Designing a minibinder for a Clostridia AraC family regulator

This site on an AraC family transcriptional regulator from Clostridia mixes leucines and tyrosines with glutamines and glutamates, spread over helices and a loop. A binder has to cover the greasy parts without stripping water from polar groups and leaving them unpartnered. All structures here are computed, and each outcome reflects a prediction model's assessment of the interface rather than a measurement.

Target sequence: MTQYFSQQTELIKEIHQQLTEHLDQRFTIAELSKQYLINTSTLKEIFKAVYGQPIATYMKEFRVRQAMKLLRETDASIADIANQVGYETQGKFSKAFKDVVQVLPTEYRKMQH

Starting binder: MSEEEILKILKEILGNQAEFKKQVKKGKMSKSKQKLIMNRWKREINFLKKEDKKGKLKKLVKKAQKTHKKLEKLLKEMQ

The two are predicted to dock like this:
Amino acid sequence: MTQYFSQQTELIKEIHQQLTEHLDQRFTIAELSKQYLINTSTLKEIFKAVYGQPIATYMKEFRVRQAMKLLRETDASIADIANQVGYETQGKFSKAFKDVVQVLPTEYRKMQH
Amino acid sequence: MSEEEILKILKEILGNQAEFKKQVKKGKMSKSKQKLIMNRWKREINFLKKEDKKGKLKKLVKKAQKTHKKLEKLLKEMQ
Repeated sequence: MTQYFSQQTELIKEIHQQLTEHLDQRFTIAELSKQYLINTSTLKEIFKAVYGQPIATYMKEFRVRQAMKLLRETDASIADIANQVGYETQGKFSKAFKDVVQVLPTEYRKMQH
Repeated sequence: MSEEEILKILKEILGNQAEFKKQVKKGKMSKSKQKLIMNRWKREINFLKKEDKKGKLKKLVKKAQKTHKKLEKLLKEMQ
């Protein structure tokens, strides 16, 4: 199975690019499965084999890391950053950010100065 | 790989090849995605052929290969 999954590198890199280049959008496993014509169980296994984590966990951490960059490099509001990295509400964003970084986005930004 | 694992994946490929044909005929798939998927299946089918060491799934492998070639011809004719 691992050798089978390693042959899917081109596919999984394309999916990763779609996910990370459109952070303001969310894609379900079912949507990706239909889009690339690959079964959901196989998609989950390949992504985890290549990137080390399930898609949902990986994308949560990726979105938060991108938000950390925006907090450091721009004056964008917390609400605007939340929307840019794909959270419907500032509250959902702040909870996810704290879960990953262990401080609130506003606290993180203050620490940078 | 076990024969059961190979059989499962080959059946999934065949089902998805049928869906691919439908989507391409409806114009619902970009040329870059068509190429990505077709290249993936060519590699997968060749890999599964080698994993079927006893040749018990030879008919199914040949069906997937034949369908793949028919899809290649379809894509060239639609250019």

Substitutions are always in the binder. Each step is made on, and compared with, the incumbent, meaning the best design so far.

Step 1. Glu12Asp/Leu36Ala makes predicted binding far weaker. Originally Glu12, in helix 1, touches target Asn39, while Leu36, in helix 2, lies against target Glu10, Leu11, Glu14 and Tyr36. The variant cannot be placed reliably. Lost hydrophobic cover is a plausible cause, but neither substitution is isolated.

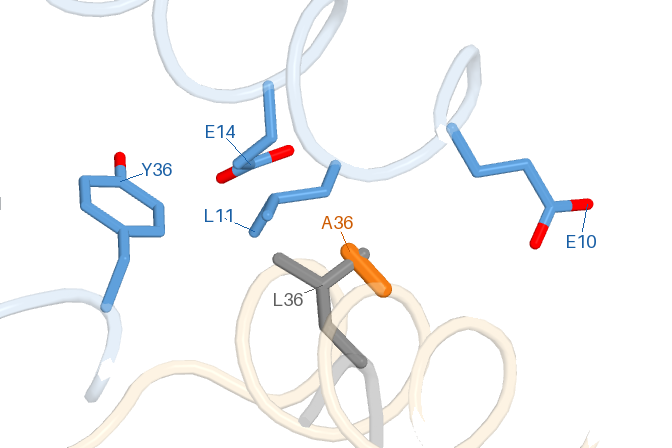
Leu36Ala beside target Glu10, Leu11, Glu14 and Tyr36, with the old side chain gray, the new one orange and target residues blue. In every panel, a dashed line is a polar contact in that particular model; the text goes by what most predictions agree on, which may be fewer bonds.

Step 2. Arg40Trp/Trp41Leu gives a much poorer predicted binder. In helix 2, Arg40 hydrogen-bonds to the backbone of target Tyr36 and Leu37, and Trp41 rests on that leucine. No dependable binding mode emerges afterwards, perhaps because a rigid indole cannot reproduce arginine's bonds.

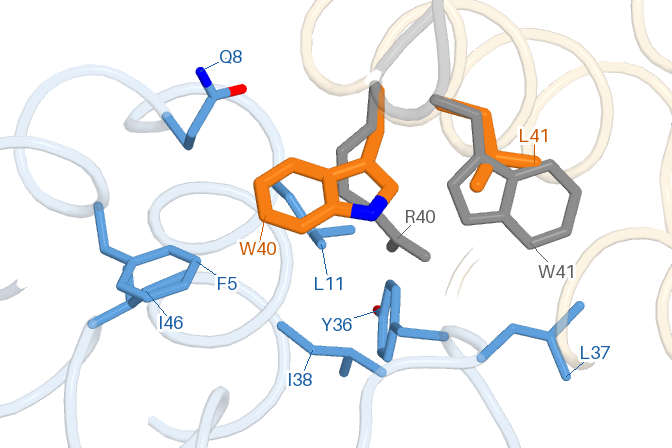
Arg40Trp/Trp41Leu with target Gln8, Leu11, Tyr36 and Leu37.

Step 3. Glu19Asp/Arg40Leu is far less likely to bind, by the model. Aspartate shortens a helix 1 side chain that touches target Leu37, and leucine cannot donate Arg40's hydrogen bonds. The variant's placement is too uncertain to show which matters.

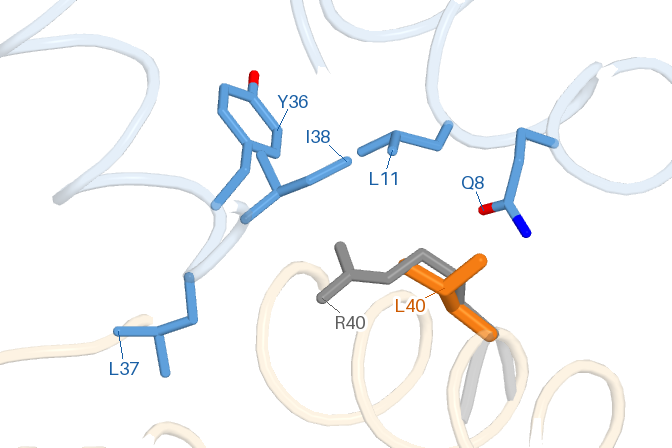
Arg40Leu laid onto the earlier design's pose, near target Gln8, Leu11, Tyr36 and Leu37.

Step 4. Ser32Arg/Arg40Ser brings a large predicted gain and becomes the incumbent. Position 32 in helix 2, previously without a steady partner, now forms a salt bridge with target Glu14. Ser40 only grazes the target, so Arg40's backbone bonds are evidently dispensable. Binder Leu48 reaches target Tyr4, and binder Arg43 trades its salt bridge with target Glu10 for a bond to the backbone of target Gln7. The new charge pair and reduced bulk may both help.

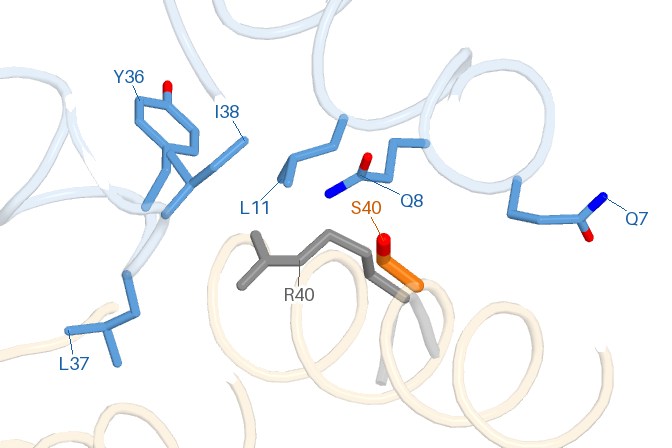
Arg40Ser among target Gln7, Gln8, Leu11, Tyr36 and Leu37.

Step 5. With Glu44Ala/Phe47Lys, predicted binding falls sharply. In helix 2, Glu44 hydrogen-bonds to target Tyr4 and Gln8, and Phe47 covers target Gln3, Tyr4 and Gln7. Alanine loses both bonds, though its backbone bonds to Gln7, and lysine reaches only Gln3. Thinner coverage of the tyrosine probably contributes.

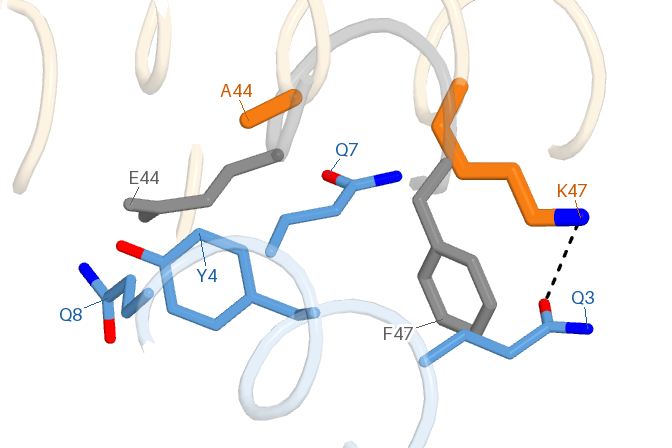
Glu44Ala/Phe47Lys facing target Gln3, Tyr4, Gln7 and Gln8.

Step 6. Arg32Lys/Ile37Thr/Ser40Asn is a large predicted loss. Lysine keeps the charge that pairs with target Glu14, but threonine puts a hydroxyl where Ile37, in helix 2, meets target Tyr36 and Leu37. Without a trustworthy model of the complex, blame cannot be assigned.

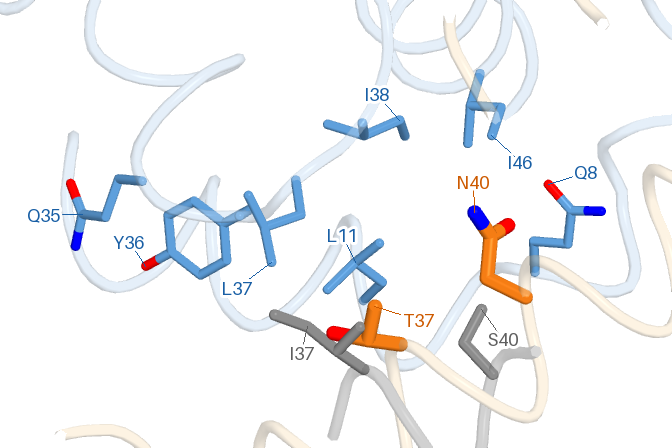
Ile37Thr/Ser40Asn near target Gln8, Leu11, Tyr36 and Leu37.

Step 7. Met29Ala/Glu44Val/Leu48Val leaves predicted binding about the same, and the incumbent stays. Loop residue 29 lets go of target Leu37, and residue 48 of target Tyr4. Val44 still sits against target Tyr4 and Gln8, suggesting that packing there can serve without hydrogen bonds.

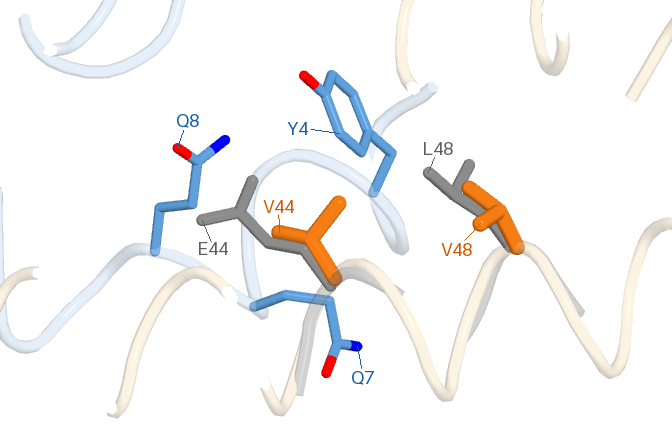
Glu44Val/Leu48Val beside target Tyr4, Gln7 and Gln8.

Step 8. Lys33Val/Glu44His yields a far poorer predicted binder. Val33, in helix 2, keeps contact with target Tyr36 but loses lysine's hydrogen bond to target Gln35. His44 holds target Tyr4 but not Gln8, and binder Ile9 leaves target Met1 and Tyr4. Any of these losses could contribute.

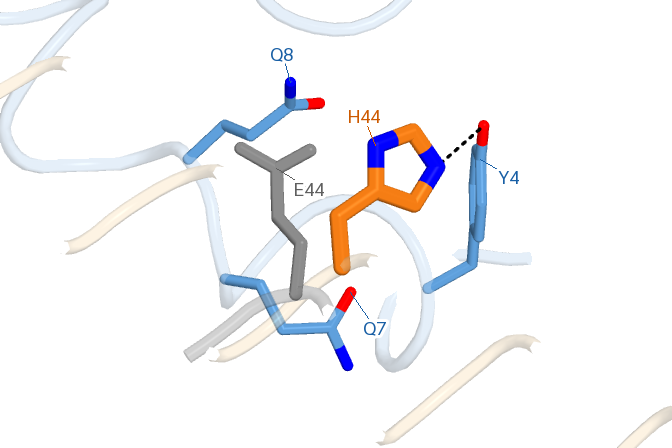
Glu44His with target Tyr4, Gln7 and Gln8.

Step 9. Glu19Leu/Leu48Met makes no appreciable difference to predicted binding and is not kept. Residue 19 still touches target Leu37, and residue 48 target Tyr4. Both contacts seem to accept more than one side chain.

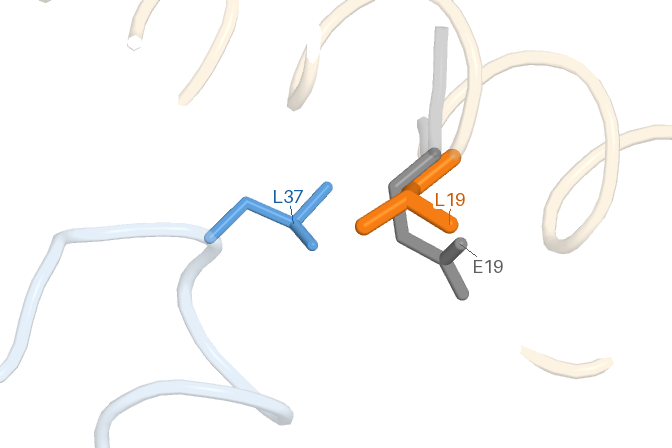
Glu19Leu next to target Leu37.

Step 10. Ile37Val/Ser40Tyr/Arg43His is much less likely to bind, by the model, which finds no convincing arrangement. Valine trims a group that meets target Tyr36 and Leu37, and histidine lacks the reach of Arg43, which bonds to target Gln7. Tyrosine may also crowd position 40.

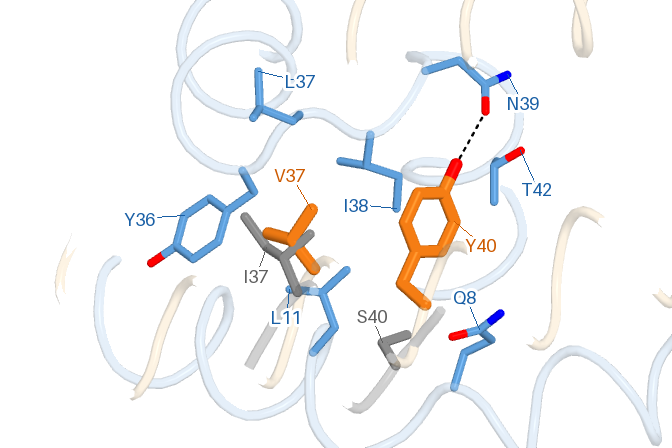
Ser40Tyr/Ile37Val near target Gln8, Leu11, Tyr36 and Leu37.

Step 11. Predicted binding is weaker with Gln23Arg/Arg32Ser. Arg23, in helix 1, keeps glutamine's bond to the backbone of target Lys34 and adds contact with target Lys34 and Leu37. Ser32 gives up the salt bridge to target Glu14, which appears to outweigh the extra packing.

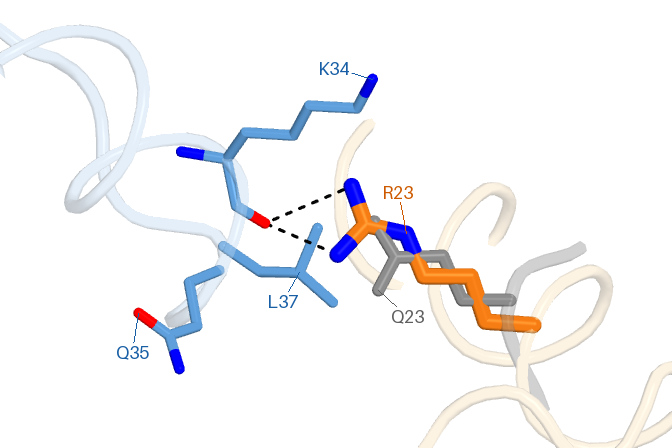
Gln23Arg beside target Lys34, Gln35 and Leu37.

Step 12. Ile9Met/Ser40Gly causes a heavy predicted loss. The binder shifts, and residue 9 in helix 1 leaves target Met1 and Tyr4, its backbone bonding to target Asn39 instead. Target Leu37 loses a hydrogen bond from binder Asn16 and contact with binder Trp41. Glycine may also loosen helix 2.

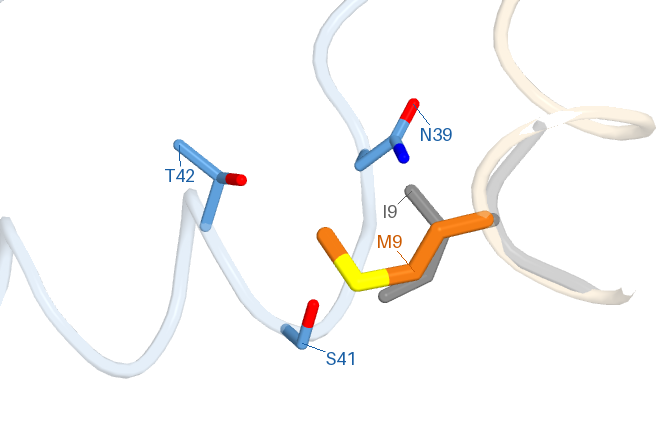
Ile9Met near target Asn39, Ser41 and Thr42, with the old binder laid onto the new pose.

Step 13. Glu44Thr/Leu48Trp greatly weakens predicted binding. Threonine preserves the hydrogen bonds to target Tyr4 and Gln8 but no longer packs against Gln8. Trp48 meets target Met1 instead of Tyr4, and binder Ile9 loses both, so the bulky ring may be displacing its neighbours.

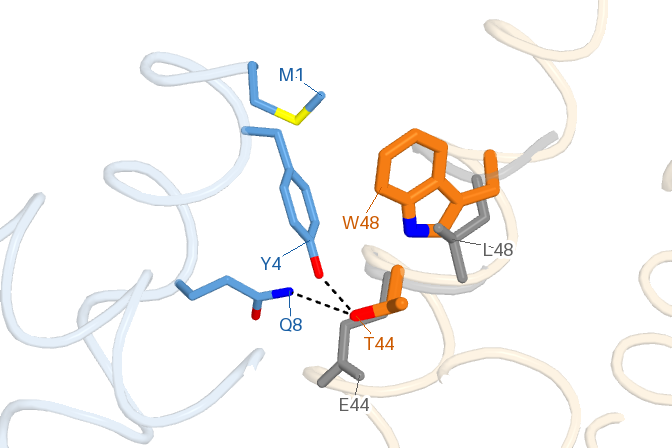
Glu44Thr/Leu48Trp by target Met1, Tyr4 and Gln8, with the old binder laid onto the new pose.

Step 14. Ile9Lys/Lys33Arg produces a much poorer predicted binder. Arg33 swaps the bond to target Gln35 for a salt bridge with target Glu14. The binder shifts, and Lys9 merely brushes target Asn39, Ser41 and Thr42. As in step 12, replacing Ile9 accompanies a changed pose, hinting that its fit against target Tyr4 helps position the binder.

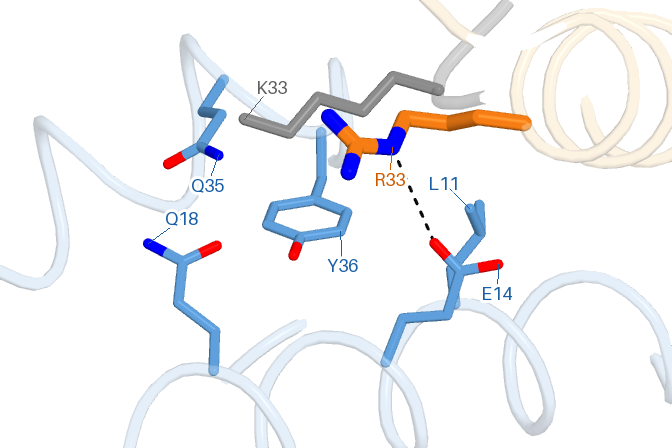
Lys33Arg among target Glu14, Gln35 and Tyr36.

Step 15. Asn16Phe/Leu36Val strengthens predicted binding and is carried forward. In helix 1, Asn16's hydrogen bonds to target Leu37 and Asn39 give way to a ring lying across target Leu37, Ile38 and Asn39. Val36 touches target Leu11 as well as Glu14, and binder Arg32 gains a hydrogen bond to target Gln17. Burying the greasy loop plausibly helps, although the two substitutions are not separated.

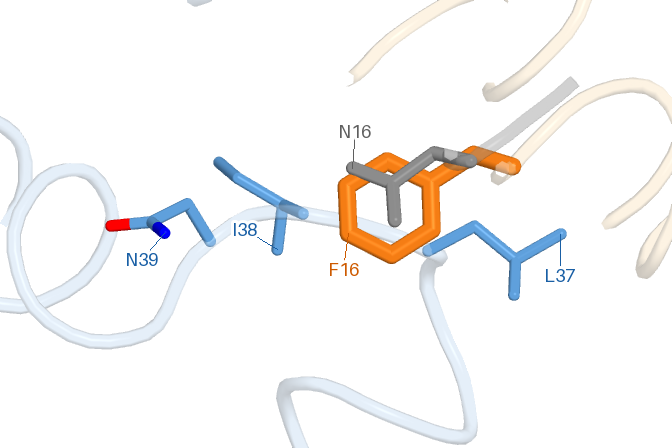
Asn16Phe with target Leu37, Ile38 and Asn39.

Step 16. Ser40Asn/Glu44Gln is about level in predicted binding, so the incumbent stands. Asn40 keeps serine's contact with target Leu11 and hydrogen-bonds to target Gln8, while residue 44 loses its bond to Gln8 but keeps that to target Tyr4. The changes may offset each other. Asparagine is tolerated here, so it need not explain step 6.

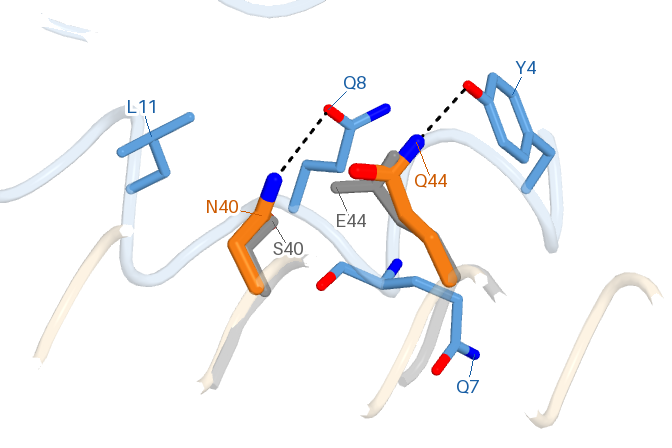
Glu44Gln/Ser40Asn facing target Tyr4, Gln7, Gln8 and Leu11.

Step 17. Glu5Leu/Glu44Gln/Glu77Lys is a better predicted binder and becomes the incumbent. Leu5, in helix 1, settles against target Met1, where glutamate had no steady contact. Gln44 keeps the hydrogen bonds to target Tyr4 and Gln8, and position 77, in helix 3, stays clear of the interface. The new hydrophobic contact is the most visible explanation, but all three substitutions remove negative charge, which could also matter.

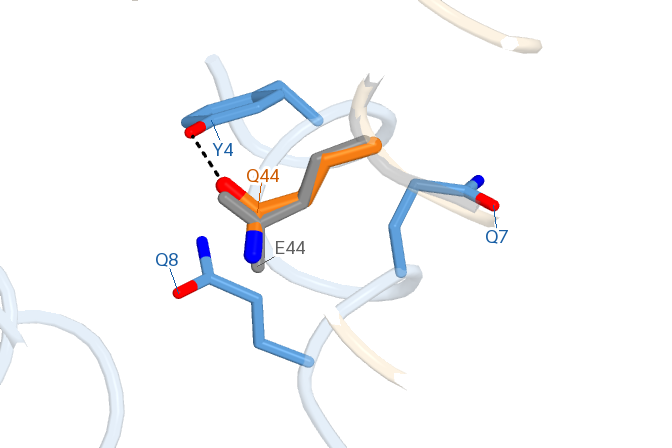
Glu44Gln beside target Tyr4, Gln7 and Gln8.

The best design overall carries Glu5Leu/Asn16Phe/Ser32Arg/Leu36Val/Arg40Ser/Glu44Gln/Glu77Lys. Its predicted binding is far stronger than the starting binder's, and its interface is modelled with confidence.

Final sequence: MSEELILKILKEILGFQAEFKKQVKKGKMSKRKQKVIMNSWKRQINFLKKEDKKGKLKKLVKKAQKTHKKLEKLLKKMQ

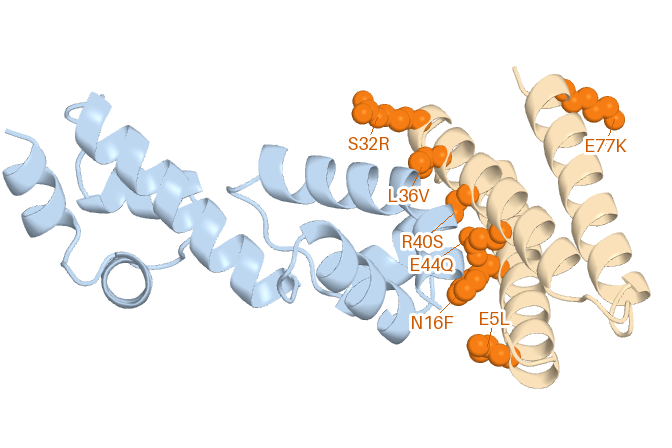
The whole final complex, with the target pale blue, the binder pale orange and side chains that differ from the start as orange spheres.

The predictions favor hydrophobic cover over two patches. Binder Leu5, Ile9, Phe47 and Leu48 gather around target Met1 and Tyr4, while binder Phe16, Phe20, Ile37 and Trp41 cover target Tyr36 and the Leu37 loop. Polar groups do well with specific partners: binder Arg32 with target Glu14, binder Lys33 with target Gln35, and glutamine or glutamate at 44 with target Tyr4 and Gln8, though valine seems tolerated there. Facing target Leu11, the model prefers compact residues, with valine at 36 and serine or asparagine at 40.

The predictions argue against replacing binder Ile9 with methionine or lysine, putting glycine or bulky hydrophobic groups at 40, and using alanine at 36, lysine at 47 or tryptophan at 48. Each of those warnings comes from combined substitutions, so treat it as an inference.